A tryptophan on a β-strand of D-aminoacyl-tRNA deacylase is the landmark of this site, its broad indole ring lying against the binder's helix. The deacylase is the target, and the design is an 83-residue minibinder. All structures and changes in binding here come from prediction, not measurement.

Target sequence: MRALVQRVSRARCTVNGEVTGAIGTGLVVLLGVSARDEAADADWMARKLSGLRIFPDSERLMNRDVLEAGGAALVVPQFTLFGDVARGRRPEFLEAARPERAEPLFERFCQALAATGVQVQRGVFRAHMEVELVNDGPVTIWVESPGREVAPPPAAARGDAAPRTSG

Starting binder: GKWIDIKIRNKDGNIKNDKELKAIAFALFFLKIKNKDKDFDPDDKDIDVDIDIEEDSDDTFTLYAKIIYKGKEYALRATIEIN

A model of the two together, with the target as the first chain:
């Protein structure tokens, strides 16, 4: 799962002239769901983003997370985060989940983020969304969930390779 | 068009290669174009995307994009700082 996070002083999402989500201070989260993502990726991402220390404290150091800053999150589905672009070619999005698989995981992320105490506003899945924001900084953070290969490989993988002949 | 100034903080996850830089830039360019052209579809067969990366320093990159969609040309650029 990929997120491109922007610290904002305000943001809103509009579909067909109607506001579907609006925030003041907080995060705009462009969220991309991969074909290999599972609920654990969404849960991990929600924890990670809720704890990002990218808001200034009283000394202007980035020591506060979004909750400490009293901010909210606007979450926008964005499969183009999995774009593979080459010179003079049509982009490929082979790593992105298809919409019917992505939508439950997008919802899971929003629920998990809300469960941390962050007020969550969102775009509409599969809609033409207009996103308006004021990046406060600018501060933009790229985050990717760890793969299923985060656990060590089976101990036998390299230790079971043929023993080096020492004789 | 107008510069997109992007300061990317690489907290706990490394931006690993040009492919990731291009994906980030394309997503942000898409958002900007979509706000102006509601018919823009990045998955359309009639789109051509060309993004060049210029390394300005060890942690600063300028990306130049030319996107052609249904006869319309979009020229965009972004500066990405990884820190």
């Amino acid at each position: 799962m990929r997120a491109l996070v922007q610290r904002v002083s305000r943001a809103r999402c509009t579909v067909n002239g109607e506001v579907t989500g609006a925030i003041g201070t907080g995060l705009v989260v462009l969220l991309g769901v991969s074909a290999r993502d599972e609920a654990a990726d969404a849960d991990w991402m929600a924890r990670k983003l809720s704890g990002l220390r990218i808001f200034p404290d009283s000394e202007r150091l980035m020591n506060r997370d979004v909750l400490e800053a009293g901010g909210a999150a606007l979450v926008v589905p964005q499969f183009t985060l999995f774009g593979d672009v080459a010179r003079g070619r049509r982009p490929e999005f082979l790593e992105a989940a298809r919409p019917e698989r992505a939508e439950p995981l997008f919802e899971r992320f929003c629920q998990a983020l809300a469960a941390t105490g962050v007020q969550v506003q969102r775009g509409v899945f599969r809609a033409h969304m207009e996103v308006e924001l004021v990046n406060d900084g600018p501060v933009t953070i790229w985050v990717e969930s760890p793969g299923r290969e985060v656990a060590p490989p089976p101990a036998a993988a390299r230790g079971d390779a043929a023993p080096r002949t020492s004789g | 068009g107008k510069w997109i100034d992007i300061k990317i903080r690489n907290k706990d996850g490394n931006i690993k290669n040009d492919k990731e830089l291009k994906a980030i830039a394309f997503a942000l360019f898409f958002l900007k174009i979509k706000n102006k052209d509601k018919d823009f579809d990045p998955d359309d067969k009639d789109i051509d995307v060309d993004i060049d990366i210029e390394e300005d320093s060890d942690d600063t990159f300028t990306l130049y994009a030319k996107i052609i969609y249904k006869g319309k040309e979009y020229a965009l650029r972004a500066t990405i700082e990884i820190n």

At the start, the binder's helix lies across target Trp142, Leu4, Leu81 and Thr80. Its first strand pairs with the backbone of target Thr140, and its second with target Gly88 and Arg89. Each step mutates the baseline, the best design so far, and is compared with it.

Step 1 changes asparagine 35 to threonine and valine 49 to leucine. Predicted affinity class for the pair: severely compromised. In the baseline, binder Asn35 reaches from the helix to hydrogen-bond with the backbone of target Val131. Binder Val49, on the second strand, rests against target Val85 and Pro91 while pairing with Gly88 and Arg89. The variant has no reliable pose, and neither mutation can be blamed separately.

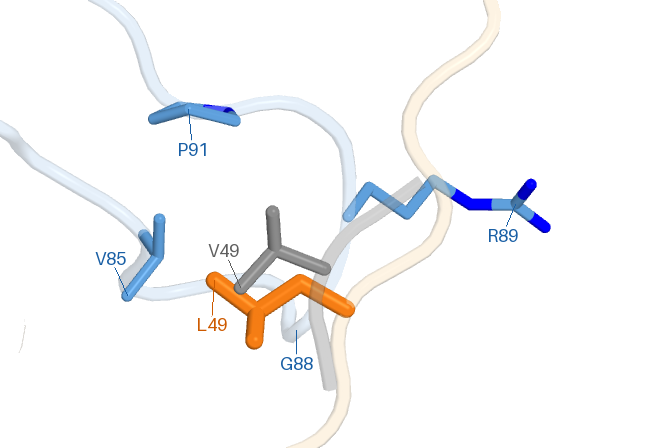
Valine 49 to leucine, with the old side chain gray, the new one orange, and target Val85, Gly88, Arg89 and Pro91 blue. The close-ups each come from a single predicted structure, whose polar contacts are dashed; the text goes by what most predictions agree on, which may be fewer bonds.

Step 2. Here's what leucine 31 to arginine does to this binder: it sharply lowers predicted affinity. The leucine sits on the helix against target Leu30 and Val131, and with arginine the model cannot place the binder with confidence. A charged group is probably too costly to bury among these nonpolar side chains.

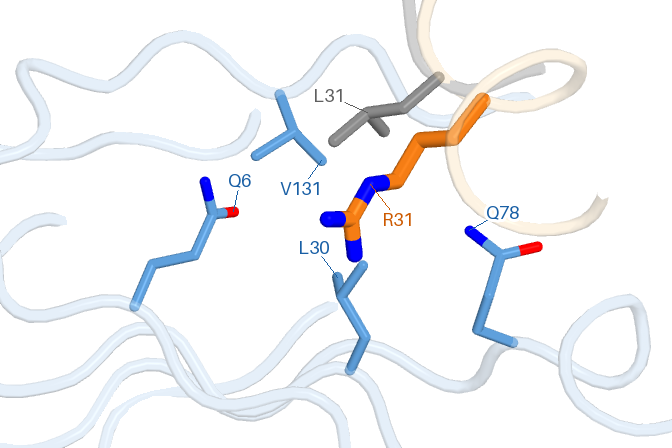
Leucine 31 to arginine, overlaid on the earlier pose, with target Gln6, Leu30, Gln78 and Val131.

Step 3. Computed outcome of lysine 34 to glutamine: it stabilizes the complex with the target. Lysine at this helix position only leans on target His128. Glutamine hydrogen-bonds to the backbone of target Met129, and a backbone hydrogen bond to His128 appears as well. The neutral amide seems better suited to the polar groups of this target loop. Elsewhere, binder Lys38 gains a backbone bond to target His128, and binder Asp43 meets target Phe79. Gln34 enters the baseline.

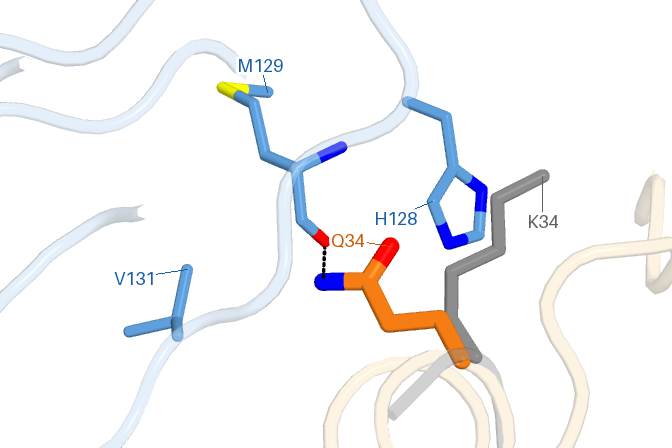
Lysine 34 to glutamine, beside target His128, Met129 and Val131.

Step 4 scores lysine 45 to leucine with aspartate 50 to glutamate. Predicted verdict: a large loss. Binder Lys45, in a loop, only grazes target Arg90, whereas leucine lies against target Phe79 and Phe93 and makes a backbone hydrogen bond to Arg90. On the second strand, binder position 50 trades a faint contact with target Gly88 for one with Arg89. The pose shifts, however, and binder Asp12 loses its salt bridge to target Lys48, among other losses. These may outweigh the new hydrophobic contacts, and the pair is dropped.

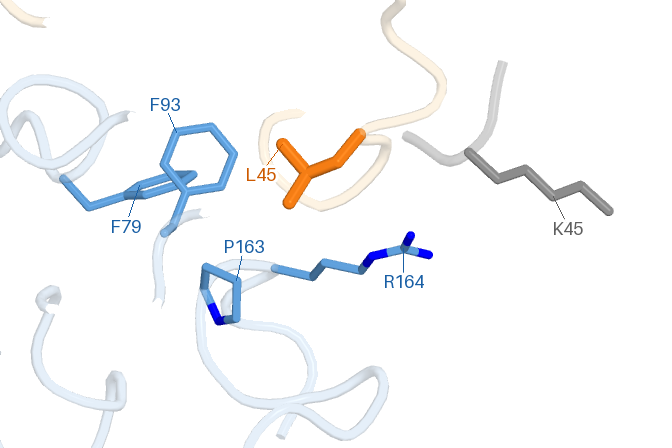
Lysine 45 to leucine near target Phe79 and Phe93, with the old binder overlaid on the new pose.

Step 5. As far as predicted binding goes, arginine 9 to methionine is about neutral. Both residues pair the binder's first strand with the backbone of target Thr140. Methionine adds contact with target Met62 and Ile141 to no clear benefit, suggesting that this position works mainly through its backbone. The baseline keeps Arg9.

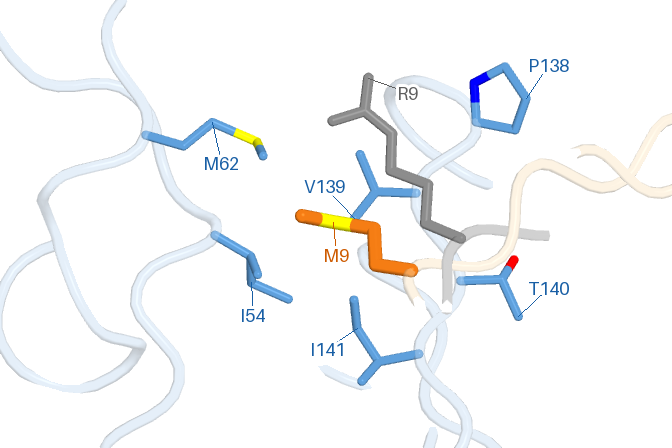
Arginine 9 to methionine, with target Met62, Thr140 and Ile141 among its neighbours.

Step 6. Predicted affinity class for alanine 27 to tyrosine: badly compromised. The alanine's methyl group fits where the helix meets target Thr80 and Leu81, and the tyrosine variant yields no dependable pose. There is probably no room for a ring where the chains come so close.

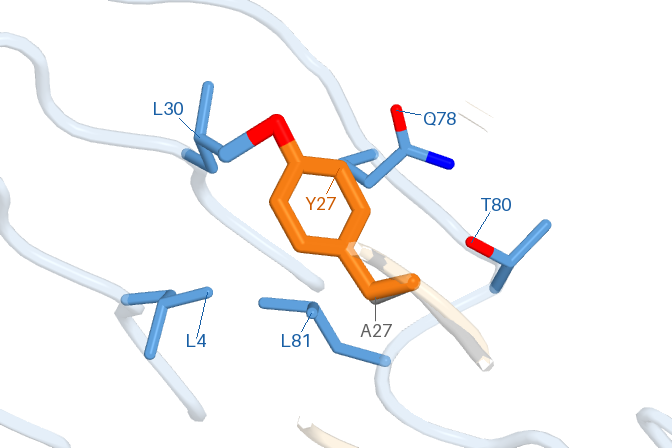
Alanine 27 to tyrosine, among target Leu4, Leu30, Gln78, Thr80 and Leu81.

Step 7. Here's what lysine 11 to glutamate and phenylalanine 30 to glutamine do together: they raise predicted affinity. Binder Lys11, in a loop, touches target Ile54 and Ile141. Glutamate keeps the Ile141 contact, reaches target Val143, forms a salt bridge with target Lys48 and pairs with the backbone of target Trp142. On the helix, binder Phe30 merely rests on target Gln78 and Thr80, while glutamine hydrogen-bonds to both. An acid near a lysine and an amide near polar side chains are both plausible contributors, but their shares cannot be separated. Both join the baseline.

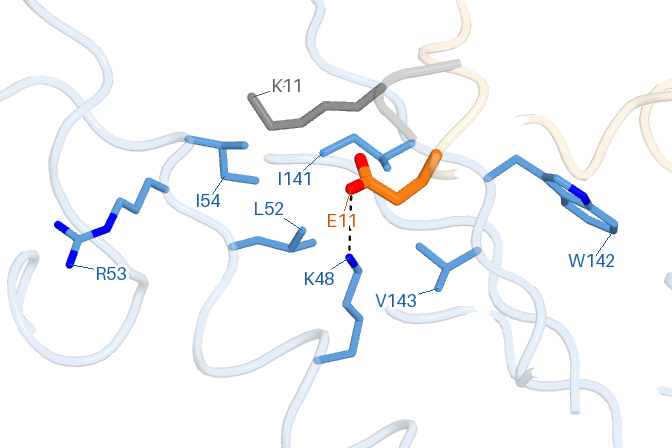
Lysine 11 to glutamate, with target Lys48, Ile54, Ile141, Trp142 and Val143.

Step 8. Modelled outcome of aspartate 37 to glutamate: it leaves the stability of the complex essentially unchanged. The aspartate, in a binder loop, hardly reaches target His128. Glutamate gains a backbone hydrogen bond to it, while binder Ile47 loses contact with target Arg90. These changes may cancel or simply matter little, and the baseline retains Asp37.

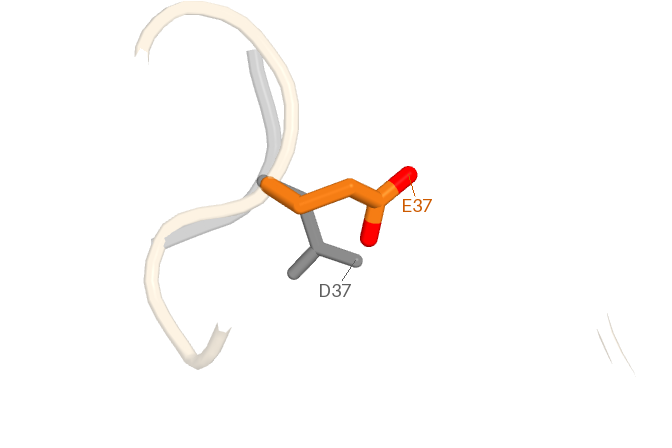
Aspartate 37 to glutamate, with no target residue near enough to draw.

Step 9 scores phenylalanine 26 to threonine. Predicted verdict: a loss. The ring projects from the helix into a patch formed by target Thr80, Val85, Pro91 and Phe93. Threonine only brushes Val85, probably leaving this largely nonpolar patch underfilled. Binder Gln30 also loses its hydrogen bonds to target Gln78 and Thr80.

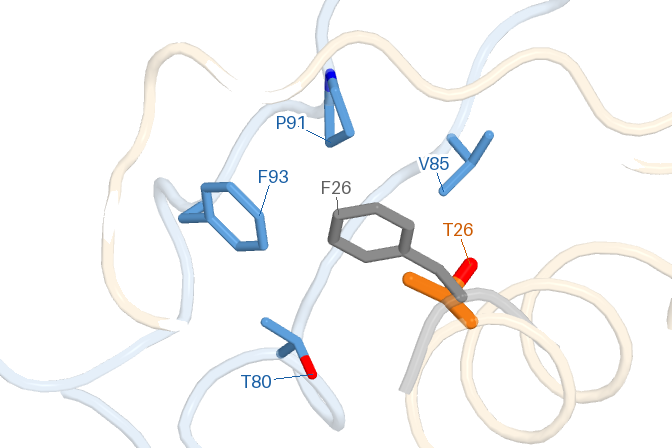
Phenylalanine 26 to threonine, with target Thr80, Val85, Pro91 and Phe93.

Step 10 combines lysine 19 to asparagine with isoleucine 24 to tryptophan, both on the helix. As far as predicted binding goes, the pair is strongly detrimental. Binder Lys19 lies against target Asp84 and forms a salt bridge with target Glu95, which asparagine gives up. Binder Ile24 touches target Leu4 and Trp142, and tryptophan extends that reach to Arg2, Ala3 and Leu81. Lost charge pairing, crowding by the indole, or both could be responsible.

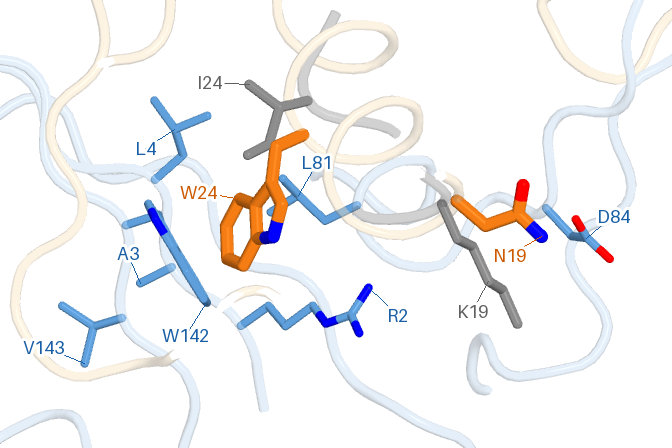
Isoleucine 24 to tryptophan and lysine 19 to asparagine, with target Arg2, Leu4, Leu81, Asp84 and Trp142.

Step 11. Predicted affinity class for arginine 9 to glutamine with phenylalanine 26 to tryptophan: compromised. Binder position 9 keeps its backbone pairing with target Thr140 and Trp142, and the tryptophan touches the same patch as the phenylalanine, so the direct contacts do not explain the decline. Nearby, binder Gln30 loses its hydrogen bond to target Thr80, and binder Asp43 leaves target Phe93. The larger ring may displace its neighbours, though it is not tested alone.

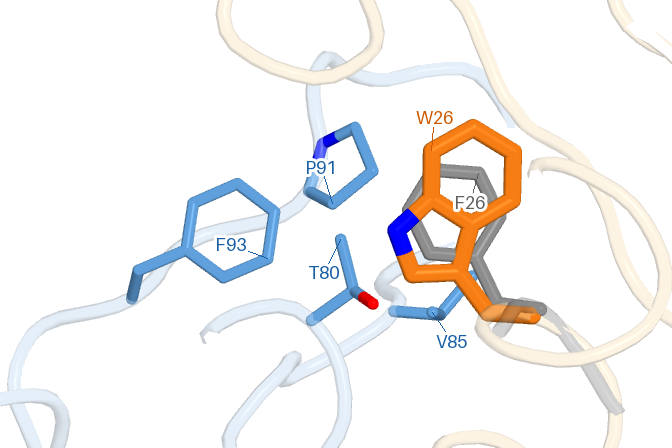
Phenylalanine 26 to tryptophan, with target Thr80, Val85, Pro91 and Phe93.

Step 12. Here's what lysine 19 to isoleucine and alanine 27 to asparagine do to this binder: they greatly lower computed affinity. In the baseline, binder Lys19 pairs with target Glu95, and binder Ala27 makes a backbone hydrogen bond to target Gln78. No trustworthy pose emerges for the variant. Removing the charge echoes step 10 and enlarging the alanine echoes step 6, so either could contribute.

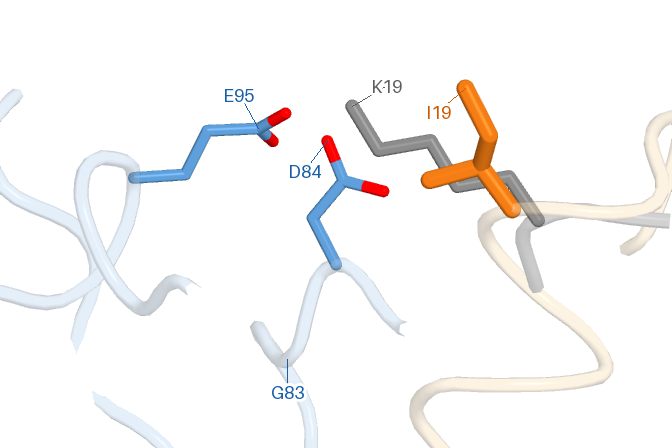
Lysine 19 to isoleucine, overlaid on the earlier pose, with target Gly83, Asp84 and Glu95.

Step 13. Predicted outcome of glutamine 30 to arginine: it strongly destabilizes the complex. Arginine still touches target Thr80 but lacks the glutamine's hydrogen bonds to Gln78 and Thr80. Farther along, binder Gln34 and Lys38 lose contacts with target His128. The long, charged side chain seems a poor fit for a spot that accommodates a neutral amide.

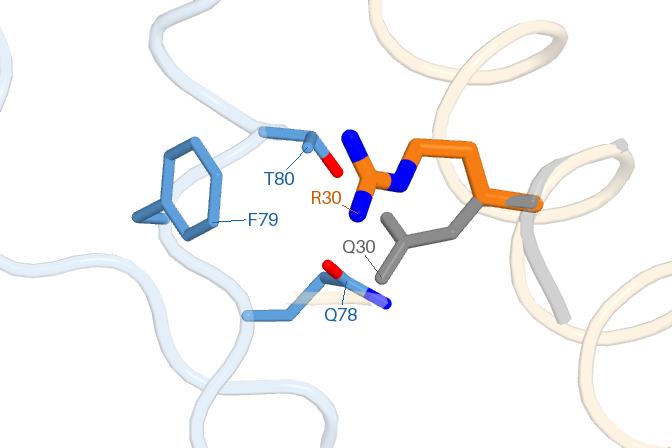
Glutamine 30 to arginine, beside target Gln78, Phe79 and Thr80.

Step 14 scores glutamine 30 to arginine again, now with isoleucine 47 to leucine. Predicted verdict: a loss. This time arginine keeps a hydrogen bond to target Gln78, though the bond to Thr80 is still missing. On the second strand, binder position 47 moves its contact from target Arg90 to Pro91. The decline is milder than in step 13, so leucine may partly offset the arginine, but neither is kept.

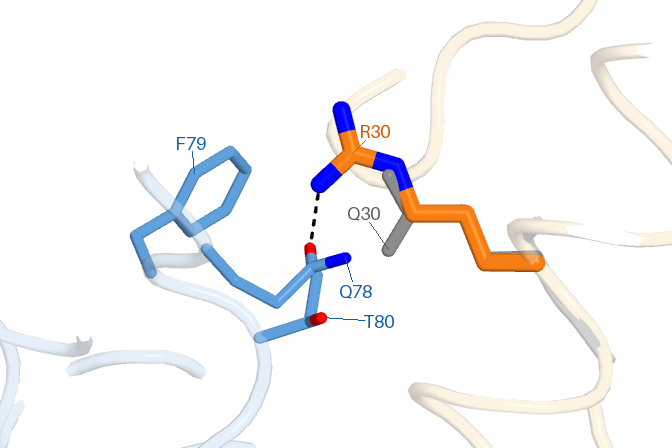
Glutamine 30 to arginine in the double mutant, with target Gln78, Phe79 and Thr80.

Step 15. As far as binding the target goes, arginine 9 to lysine with alanine 23 to glutamate is predicted to be highly detrimental. Lysine retains backbone pairing with target Thr140 but not with Trp142. Binder Ala23, on the helix, skims target Thr80, Leu81 and Gly83, while glutamate forms a salt bridge with target Arg2 but approaches the like charge of target Asp84. The pose shifts, and binder Glu11 also loses its pairing with target Trp142. Bulk and repulsion from the glutamate are plausible causes, although the lysine cannot be excluded.

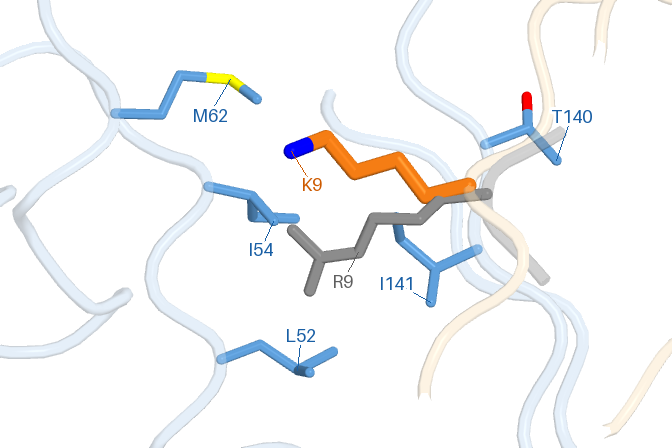
Arginine 9 to lysine, with target Leu52, Ile54, Met62, Thr140 and Ile141.

Step 16. Predicted affinity class for glutamate 20 to threonine with lysine 45 to glutamate: improved. On the helix, binder Glu20 forms a salt bridge with target Arg2. Threonine replaces it with a hydrogen bond and also settles against target Trp142, a combination that suits a side chain with both a hydroxyl and a methyl. Binder position 45 stays at the fringe of target Arg90, where a negative charge may be more welcome. Elsewhere, binder Ile8, Glu11 and Asp12 gain contact with target Leu4, Leu52 and Trp44, respectively. The gain belongs to the pair, and both are carried forward.

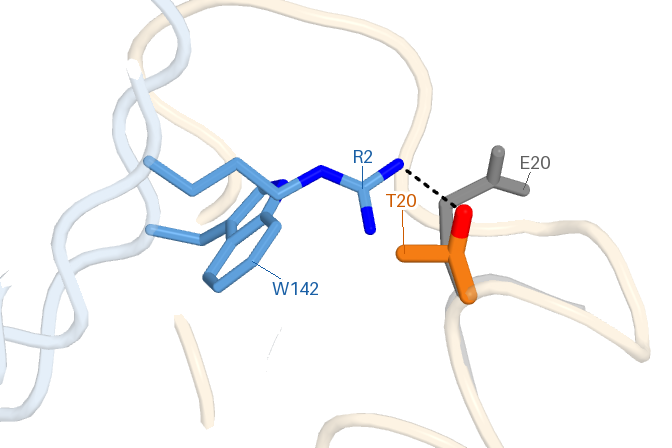
Glutamate 20 to threonine, with target Arg2 and Trp142.

The best design overall comes from step 16 and is predicted to bind far better than the start, with a confidently modelled interface. It carries lysine 11 to glutamate, glutamate 20 to threonine, phenylalanine 30 to glutamine, lysine 34 to glutamine and lysine 45 to glutamate.

Final binder: GKWIDIKIRNEDGNIKNDKTLKAIAFALFQLKIQNKDKDFDPDDEDIDVDIDIEEDSDDTFTLYAKIIYKGKEYALRATIEIN

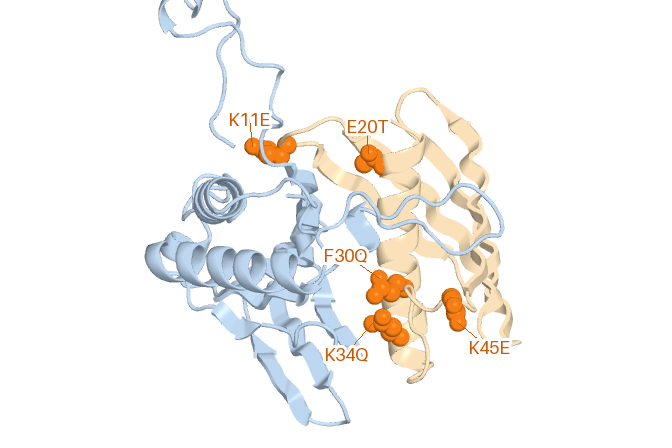
The whole final complex, with the target pale blue, the binder pale orange and the side chains that differ from the start as orange spheres.

For this target, the predictions favor a helix with a closely fitted nonpolar face, flanked by backbone pairing. On that helix, they favor phenylalanine at 26 for the patch around target Pro91 and Phe93, leucine at 31 against target Leu30, and a small residue at 27. Evidence from paired mutations also supports keeping binder Ala23, Ile24, Asn35 and Val49. The backbone pairing joins binder positions 9, 11 and 12 to the target strand from Thr140 to Glu144, and binder positions 47 and 49 to the target loop from Gly88 to Arg90.

Around that core, the predictions favor matched polar groups, most directly glutamine at binder position 34 for target His128 and Met129. Glutamine at 30 suits target Gln78 and Thr80. With less separable evidence, they favor an acid at 11 for target Lys48, lysine at 19 for target Asp84 and Glu95, threonine at 20 for target Arg2 and Trp142, and perhaps an acid at 45 near target Arg90. They disfavor arginine at binder positions 30 and 31, bulk at 27 and a small polar residue at 26, along with mutations that add local contacts while disturbing the rest of the interface.